Engineer: The target is an addiction module antidote protein of the HigA family, from Bacteria. Its sequence, which may be one domain of the protein, is MKTRDRRPTSVGEMLKEEFLLPLGLTQREFAEHLGLEVKAINRLVNNKTSISPIMALKIASALGTTPEFWMNLQIANDLWELKNSDIELPRPISA
The binder is an 85-residue minibinder, and its starting sequence is MTVEEKFNEFASTGKKAFRKLLAKAKKEGSFAALIRVMAFLAEIKFGLETIISNNALSPEEEDFYYEKIEEVHSELASEIKEAFA

Here is the predicted structure of the unmutated complex.
């Protein structure tokens, strides 16, 4: 079973692998640019916290993306996690 | 449309738009231009992943398409490196 091949790219993975590493930016340098503590970026990169709308706005402004890109990525990941859990879901409302 | 048709159309259209953007970014040569093409590549990757998750694929089909996403990503990332080397 290949968990990486079935899991969408996380917000943290996207930030780290598609932006910070290729640009040669450390998490500390990026946090300083955003006016944040490095711990906030570290938690995001390591998937210890969800991206908030305000964080999405800040990251989008810094990197030239839309904030919706980050929020939609978080939604996709959250739904994937729930779909792959044992959550009980209500049945459709019958007519 | 089949998942194959959706994936191939998105990848083809995305690559074409990406290459136009990359050519403009290469002429500009700025750090901001580099970031814009990297952002566009990230958008392509997410879009392709979304196509996979919006279709009921077998595990074997998912493996196949995730492998294709890596191929597309590696190809375009390599083009960025060459353009800004």
């Amino acid at each position: 079973m290949k968990t990486r091949d079935r899991r969408p790219t996380s917000v943290g993975e996207m930030l780290k692998e598609e932006f910070l590493l290729p640009l040669g930016l450390t998490q500390r340098e990026f946090a300083e640019h955003l006016g944040l503590e490095v711990k906030a970026i570290n938690r995001l990169v390591n998937n210890k916290t969800s991206i908030s709308p305000i964080m999405a706005l800040k990251i989008a402004s810094a990197l030239g993306t839309t904030p919706e890109f980050w929020m939609n990525l978080q939604i996709a990941n959250d739904l994937w996690e729930l779909k792959n859990s044992d959550i009980e879901l209500p049945r459709p409302i019958s007519a | 449309m089949t998942v194959e048709e959706k994936f191939n159309e998105f990848a083809s259209t995305g690559k074409k738009a990406f290459r136009k953007l990359l050519a403009k970014a290469k002429k500009e040569g700025s750090f901001a231009a580099l970031i814009r093409v990297m952002a566009f590549l990230a958008e392509i990757k997410f879009g392709l992943e979304t196509i996979i998750s919006n279709n009921a694929l077998s595990p074997e089909e998912e493996d196949f398409y995730y492998e294709k996403i890596e191929e597309v990503h590696s190809e375009l990332a390599s083009e960025i490196k060459e353009a800004f080397a």
How does this design sit on the target?

Analyst: Through its second and third helices. In the model, the binder's Phe31, Leu34, Ile35 and Met38 pack on the target's Leu23, with Ile35 also reaching Leu63 and Met38 also reaching Phe19 and Pro22. Binder Ala39 and Ala42 lie on target Phe19. Further along helix 2, binder Phe46 packs among the target's Phe69, Asn72, Leu73 and Ala76, and Glu43 also touches Phe69. Polar contacts surround this greasy core: binder Lys45 forms a salt bridge with target Glu18, and Glu49 hydrogen-bonds to Thr9. From helix 3, Glu62 pairs with target Arg6, Tyr66 packs on that same arginine, and His73 hydrogen-bonds to Glu18. The structures and the outcomes we discuss are all computed estimates; nobody has measured this binding.

Engineer: Start with p.Glu62Tyr on helix 3, which swaps an acid for an aromatic ring. Does it retain, exceed or fall short of the starting design's binding?

Analyst: It retains it, by prediction, and the starting design stays the best so far. Glu62 loses its salt bridge with target Arg6, but Tyr62 hydrogen-bonds to Arg4 and packs on it. The new contacts probably make up for the lost charge pair.

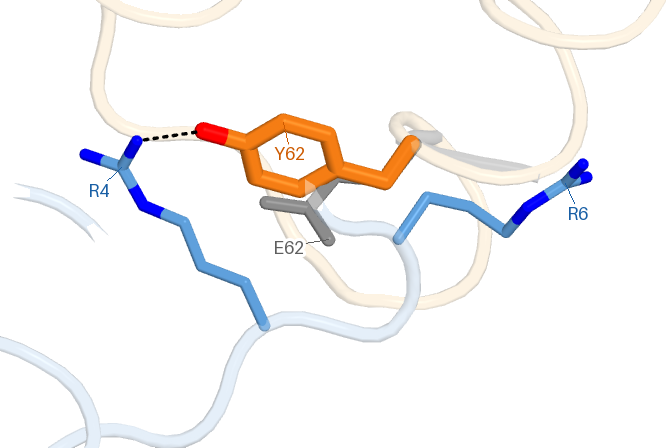
Close-up of p.Glu62Tyr, with the old side chain gray, the new one orange, and target residues Arg4 and Arg6 blue. Each close-up shows one of several predicted models, with close polar atoms joined by dashes; the text goes by what most predictions agree on, which may be fewer bonds.

Engineer: Next is p.Ala42Leu, in the middle of helix 2. Does the larger side chain hurt binding?

Analyst: Yes, it is predicted to hurt it badly, so alanine stays. Ala42 packs on target Phe19, and with leucine the model no longer settles on a trustworthy pose. The likely reason is size: the space beside Phe19 seems to suit a small side chain.

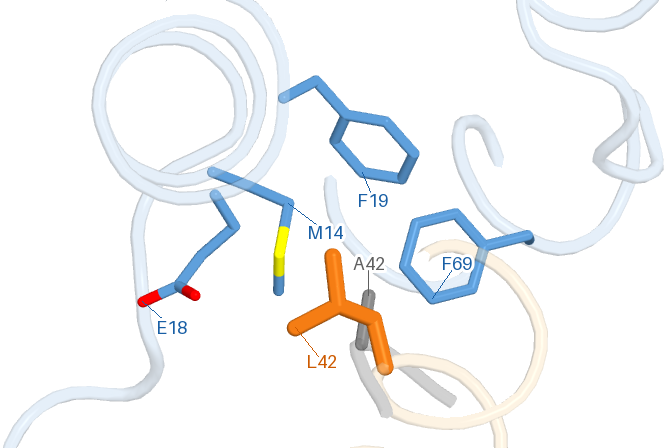
Close-up of p.Ala42Leu beside target residues Met14, Glu18, Phe19 and Phe69.

Engineer: Back on helix 3, p.Tyr66Lys trades an aromatic ring for a positive charge. In what direction would it move binding?

Analyst: Downward, in the predictions, and plainly so; the edit is dropped. Tyr66 packs on target Arg6. Lys66 gives that up for a hydrogen bond to the backbone of Asp5. One inference is that a positive side chain is a poor substitute for a ring next to an arginine.

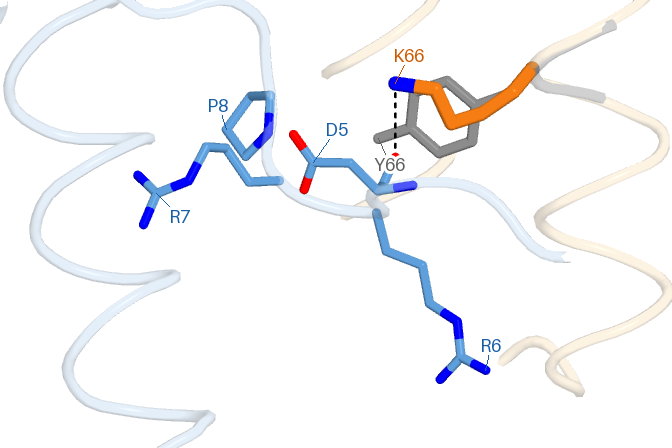
Close-up of p.Tyr66Lys near target residues Asp5, Arg6, Arg7 and Pro8.

Engineer: What about p.Phe46Ile on helix 2? It stays hydrophobic but loses the ring. Does it enhance binding?

Analyst: No, the predicted binding drops by a large margin, and Phe46 stays. That phenylalanine packs on target Phe69, Asn72, Leu73 and Ala76, whereas the isoleucine version has no reliable modelled pose. Being greasy is apparently not enough here, and the broad aromatic ring may be what fills the site.

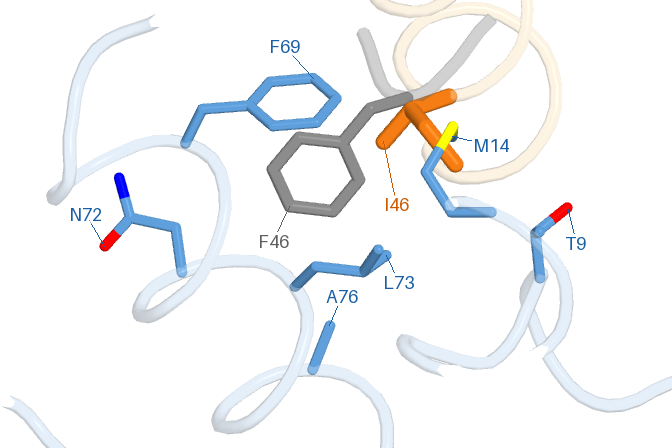
Close-up of p.Phe46Ile with target residues Thr9, Met14, Phe69, Asn72, Leu73 and Ala76.

Engineer: Now p.Ile35Tyr, also on helix 2, puts a ring where there is a branched aliphatic. Which way does affinity shift?

Analyst: Downward, and the predicted loss is large, so the edit isn't kept. Ile35 packs on target Leu23 and Leu63. With tyrosine, the model can't place the complex with confidence. Tyrosine is both bulkier and more polar, and probably fits poorly between those two leucines.

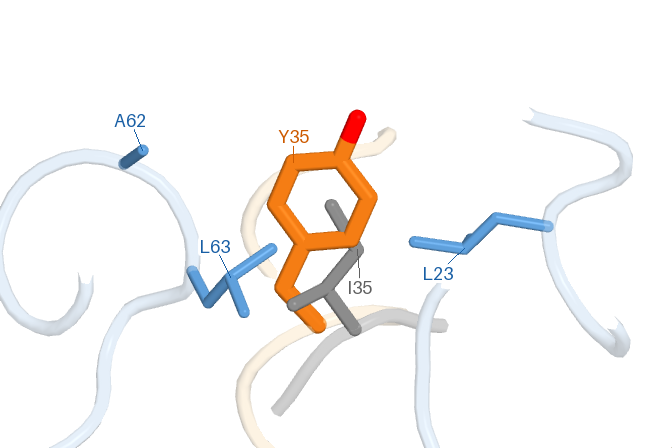
Close-up of p.Ile35Tyr with target residues Leu23, Ala62 and Leu63.

Engineer: Return to position 46 with p.Phe46Lys. Would a long, charged chain tighten or loosen the grip?

Analyst: Loosen it, with a large predicted loss; phenylalanine remains. The original ring's packing on Phe69, Asn72, Leu73 and Ala76 of the target gives way to an unreliable pose. A charge placed against a largely greasy patch likely pays a cost in shedding water.

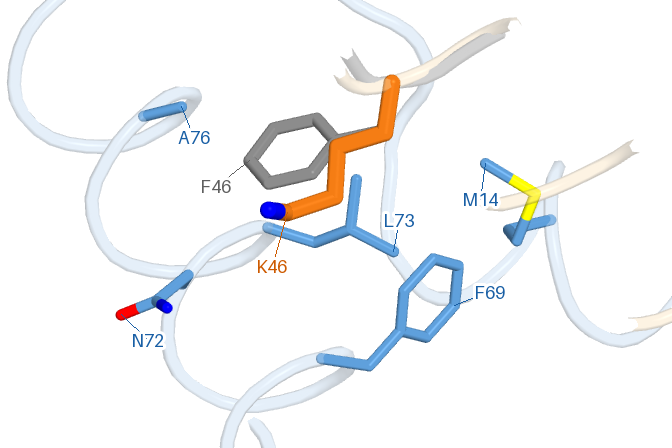
Close-up of p.Phe46Lys with target residues Met14, Phe69, Asn72, Leu73 and Ala76.

Engineer: Its neighbor next, p.Lys45His. Does this design match the best design so far, beat it, or fall short?

Analyst: It falls far short in the predictions, so Lys45 stays. The lysine's salt bridge with target Glu18 disappears, and His45 makes only slight contact with Thr9. Binder Glu49 also stops packing on target Pro8 and Thr9. Histidine is shorter and often uncharged, which probably makes it a weak partner for Glu18.

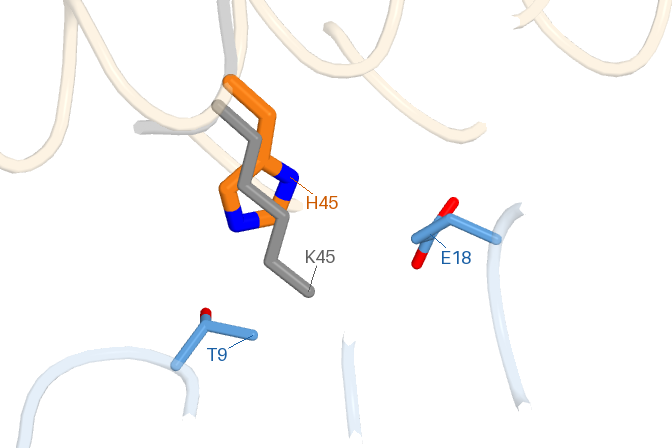
Close-up of p.Lys45His with target residues Thr9 and Glu18.

Engineer: Here three edits come together: p.Lys45Glu/Phe46Leu/Glu62Asp. Do they hurt binding?

Analyst: Yes, severely, according to the predictions, and none is carried forward. Lys45's bridge to target Glu18, Phe46's packing around Phe69 and Leu73, and Glu62's bridge to Arg6 all lack a dependable replacement in the model. Glu45 would set one negative charge near another, a likely problem, but this design can't divide the blame among the three.

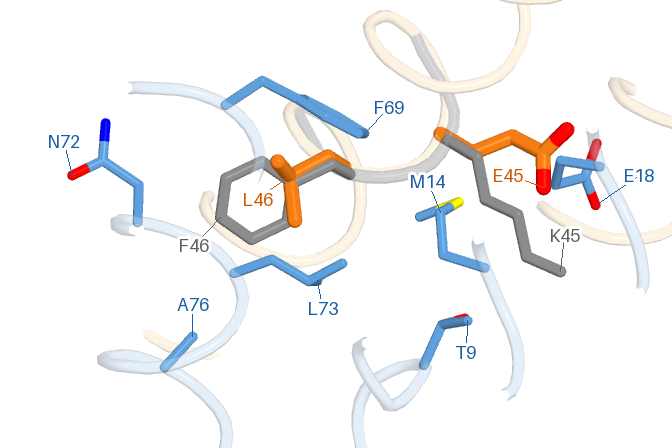
Close-up of p.Lys45Glu/Phe46Leu, laid onto the earlier design's pose, with target residues including Glu18, Phe69, Asn72 and Leu73.

Engineer: One more at that site: p.Phe46Gln, polar but uncharged. In what direction does binding go?

Analyst: Downward again, by a large predicted margin, and the edit is rejected. Phe46's contacts with target Phe69, Asn72, Leu73 and Ala76 are replaced by a pose too uncertain to read. Glutamine offers neither a ring nor a greasy surface, which probably explains the loss.

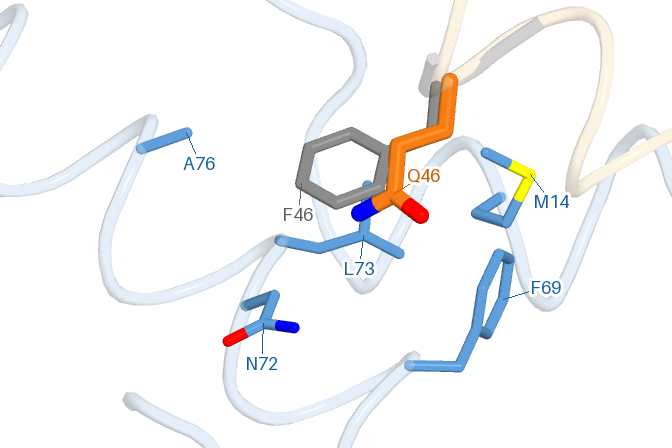
Close-up of p.Phe46Gln with target residues Met14, Phe69, Asn72, Leu73 and Ala76.

Engineer: Another triple: p.Ile35Val/Glu62Gln/Tyr65Phe, one edit on helix 2 and two on helix 3. Does it enhance binding?

Analyst: Yes, the predicted binding is plainly better, and all three edits carry forward in a new best design so far. Val35 keeps the packing on target Leu23 and Leu63. Gln62 swaps the salt bridge with Arg6 for a hydrogen bond to that residue's backbone. Position 65 has no steady target contact before or after. The contacts don't show which edit is responsible.

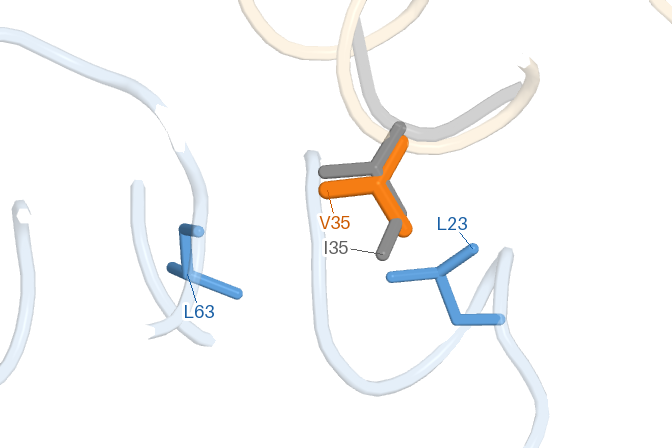
Close-up of p.Ile35Val with target residues Leu23 and Leu63.

Engineer: On that new design, take p.Leu34Tyr on helix 2. Which way would affinity shift?

Analyst: Downward, as a plain predicted loss, so Leu34 stays. Tyr34 still packs on target Leu23 and even adds a hydrogen bond to the backbone of Pro22. Meanwhile, binder Glu49 loses its packing on target Thr9. Perhaps the bulkier ring disturbs the fit elsewhere, though the contacts don't settle it.

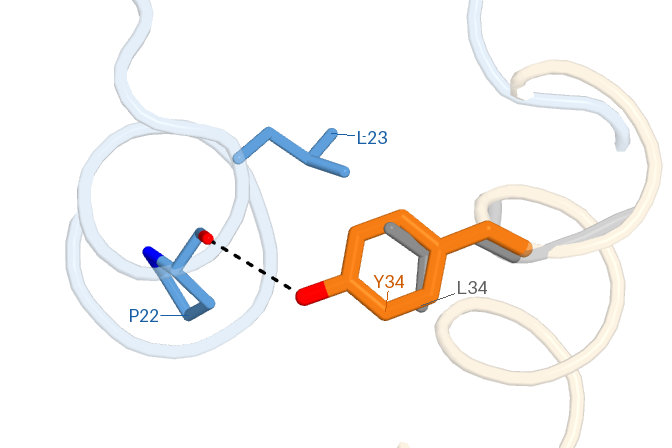
Close-up of p.Leu34Tyr with target residues Pro22 and Leu23.

Engineer: Then p.Met38Tyr, one turn further along the same helix. Tighten or loosen?

Analyst: Tighten, with a plain predicted gain. This becomes the best design so far, and Tyr38 is carried forward. Methionine and tyrosine both pack on target Pro22 and Leu23, and binder Phe31 now also packs on Leu25. An aromatic ring often stacks well against proline, which may account for the gain.

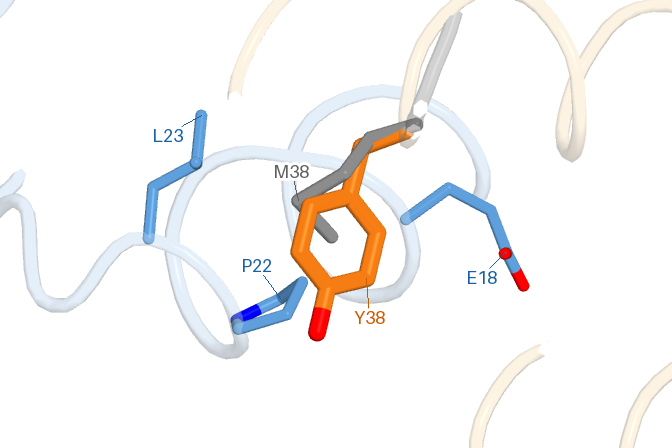
Close-up of p.Met38Tyr with target residues Glu18, Pro22 and Leu23.

Engineer: On helix 3, p.Ile69Leu only rearranges a greasy side chain. Does it retain, exceed or fall short of the best binding so far?

Analyst: It retains it, by prediction, and isn't adopted. Neither side chain has a steady target contact. Binder Lys45 gains some packing on target Glu18, but that brings no clear benefit. A minor effect makes sense for such a similar residue away from the target.

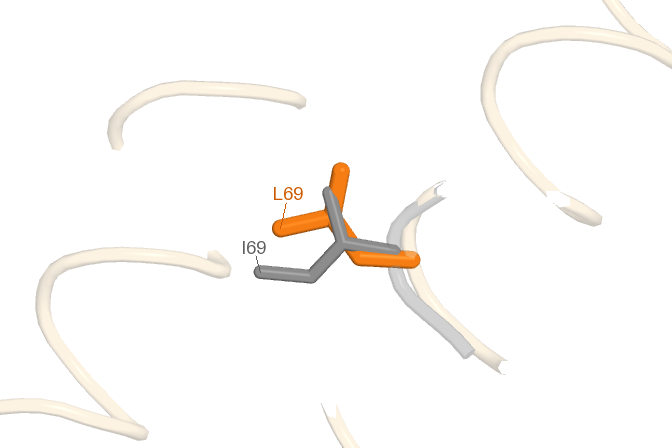
Close-up of p.Ile69Leu, with no target residue near enough to be drawn.

Engineer: Position 42 again, with p.Ala42Met, a longer and more flexible chain. Does it hurt binding?

Analyst: Yes, with a large predicted loss, so Ala42 stays. The alanine's packing on target Phe19 gives way to a pose the model can't support. Like leucine, methionine is hydrophobic but much larger than alanine, so crowding is again the likely trouble.

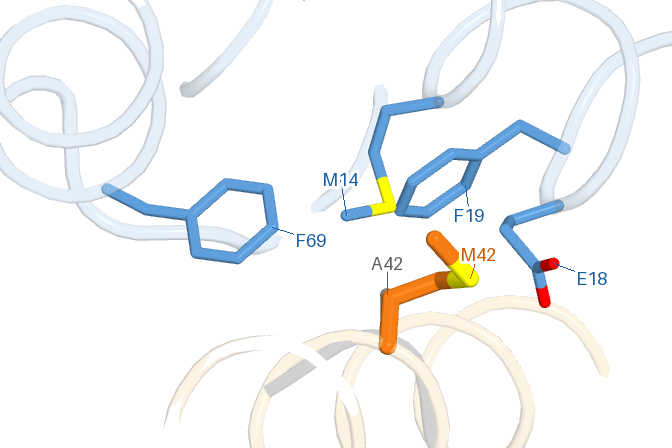
Close-up of p.Ala42Met, laid onto the earlier design's pose, with target residues Met14, Glu18, Phe19 and Phe69.

Engineer: Consider p.Leu41Tyr/Lys45Asn/Glu60Gln, with two edits on helix 2 and one on helix 3. In what direction does the set move binding?

Analyst: Sharply downward in the predictions, and none is kept. Before the edits, Leu41 only grazes target Glu18, Lys45 forms a salt bridge with it, and Glu60 has no steady target contact. Afterward, no pose is dependable. Asparagine can't supply lysine's positive charge, a plausible contributor, but the edits aren't separated here.

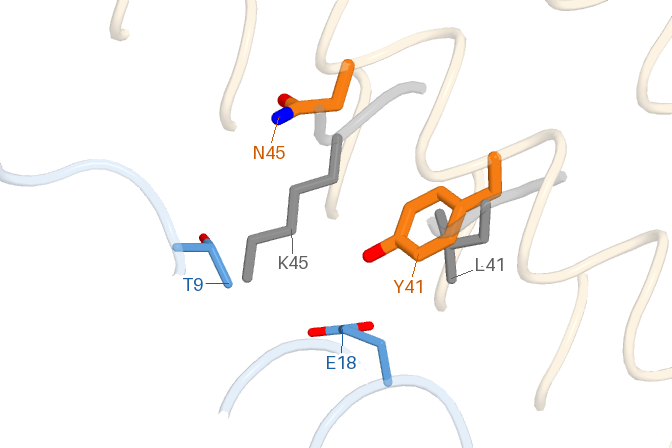
Close-up of p.Leu41Tyr/Lys45Asn with target residues Thr9 and Glu18.

Engineer: Now p.Leu34Glu, an acid in place of a greasy residue. Does it enhance binding?

Analyst: No, the predicted binding is essentially unaltered, and leucine stays. Glu34 still packs on target Leu23, as Leu34 does. The position is probably exposed enough to tolerate a charge.

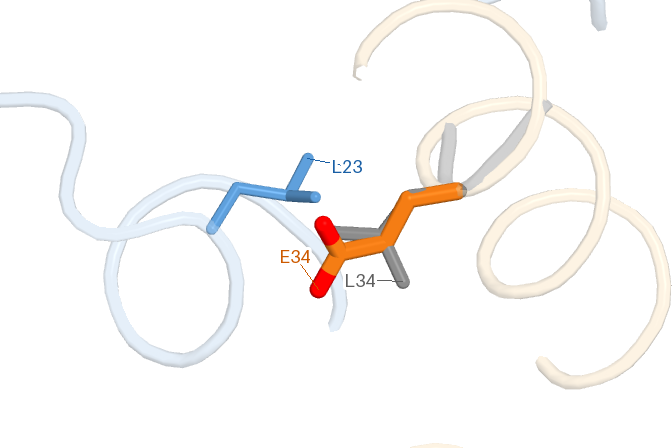
Close-up of p.Leu34Glu with target residue Leu23.

Engineer: What if it comes with two more, as p.Leu34Glu/Ser58Thr/Glu67Asp? Position 58 is in a loop and 67 on helix 3. Which way does affinity shift?

Analyst: Neither way, by prediction, so the best design so far stands. Glu34 again packs on target Leu23, while positions 58 and 67 have no steady target contact with either residue. Both of those swaps are also chemically mild, which fits the flat result.

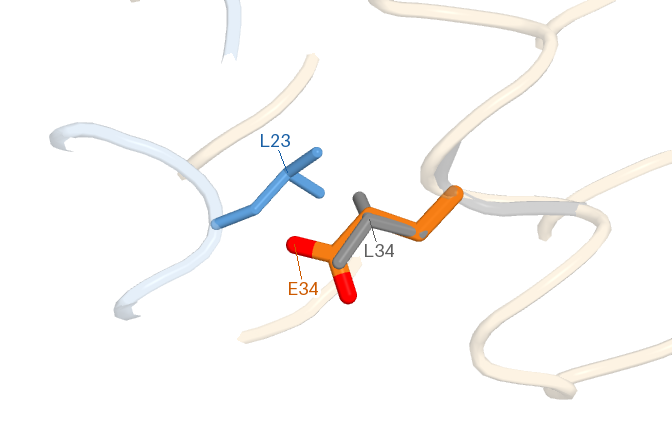
Close-up of p.Leu34Glu, from the design that also carries p.Ser58Thr/Glu67Asp, with target residue Leu23.

Engineer: Back to position 35, now a valine: p.Val35Asn. Would it tighten or loosen the grip?

Analyst: Loosen it, with a large predicted loss, so Val35 stays. Valine packs on target Leu23 and Leu63, but Asn35 keeps only Leu23. A polar amide is probably a poor match for a pocket lined by leucines.

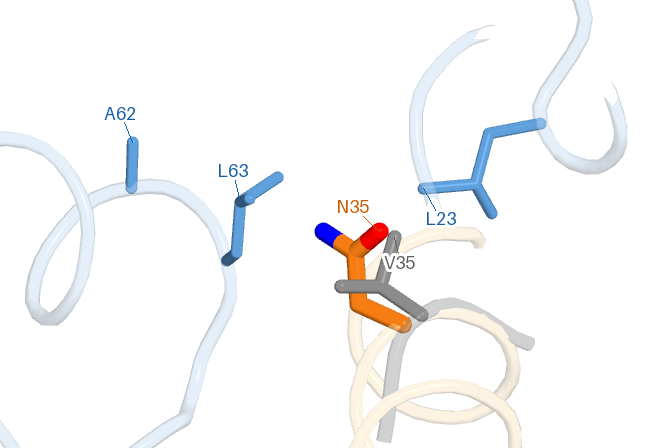
Close-up of p.Val35Asn with target residues Leu23, Ala62 and Leu63.

Engineer: And p.Leu34Glu/Ile69Leu/Glu70Lys, the last two on helix 3? Does the set match, beat or fall short of the best design so far?

Analyst: It matches it in the predictions, so nothing is carried forward. Glu34 keeps its packing on target Leu23, and positions 69 and 70 have no steady target contact before or after. Binder Gln62 loses its packing on target Asp5, apparently at little cost.

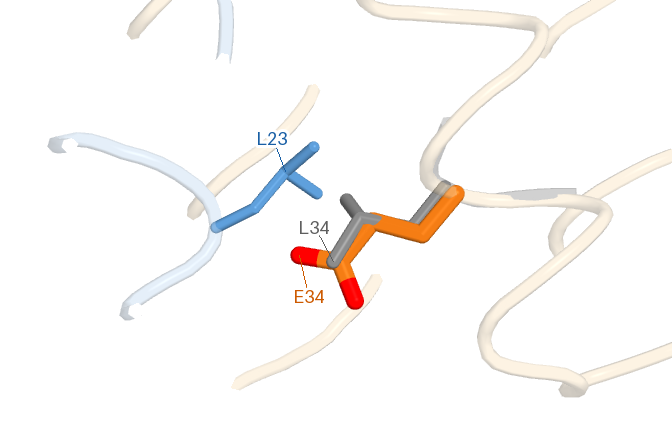
Close-up of p.Leu34Glu, from the design that also carries p.Ile69Leu/Glu70Lys, with target residue Leu23.

Engineer: Which design ends up best, then?

Analyst: The one carrying p.Ile35Val/Met38Tyr/Glu62Gln/Tyr65Phe, predicted to bind far better than the starting design. Its sequence is MTVEEKFNEFASTGKKAFRKLLAKAKKEGSFAALVRVYAFLAEIKFGLETIISNNALSPEEQDFFYEKIEEVHSELASEIKEAFA

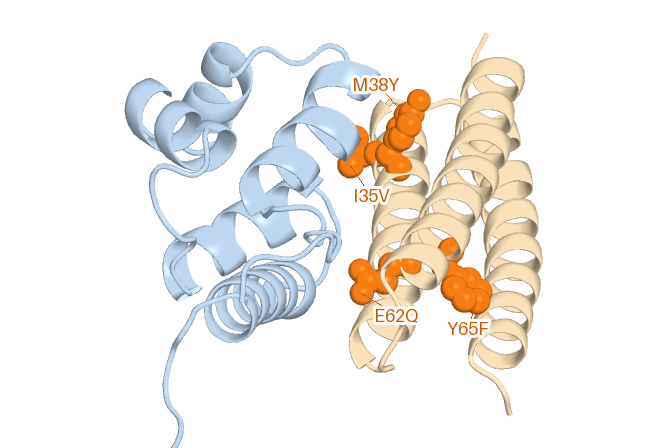
The whole final complex, target pale blue and binder pale orange, with the side chains that differ from the start as orange spheres.

Engineer: So what does this target want from a binder?

Analyst: The predictions favor a helix with a greasy face and well-placed charges. Position 46 needs phenylalanine against target Phe69, Asn72, Leu73 and Ala76; isoleucine, lysine and glutamine each fail there alone, and leucine fails in a combination. Position 42 should stay small beside Phe19. Position 35 wants a compact aliphatic facing Leu23 and Leu63, not tyrosine or asparagine; valine works, though its own share of the gain is unknown. Tyrosine is favored at 38, against Pro22 and Leu23.

Lysine at 45 should be kept opposite Glu18: histidine fails alone, while glutamate and asparagine fail only in company. At 66, tyrosine on Arg6 is preferred to lysine. Position 62 is more forgiving, since tyrosine holds even and glutamine sits in the improved triple. Position 34 accepts leucine or glutamate but not tyrosine. Edits away from the target, such as p.Ile69Leu, change little. Avoid bulk at 42, lost aromaticity at 46 and polarity at 35. All of this remains a set of predictions until binding is measured.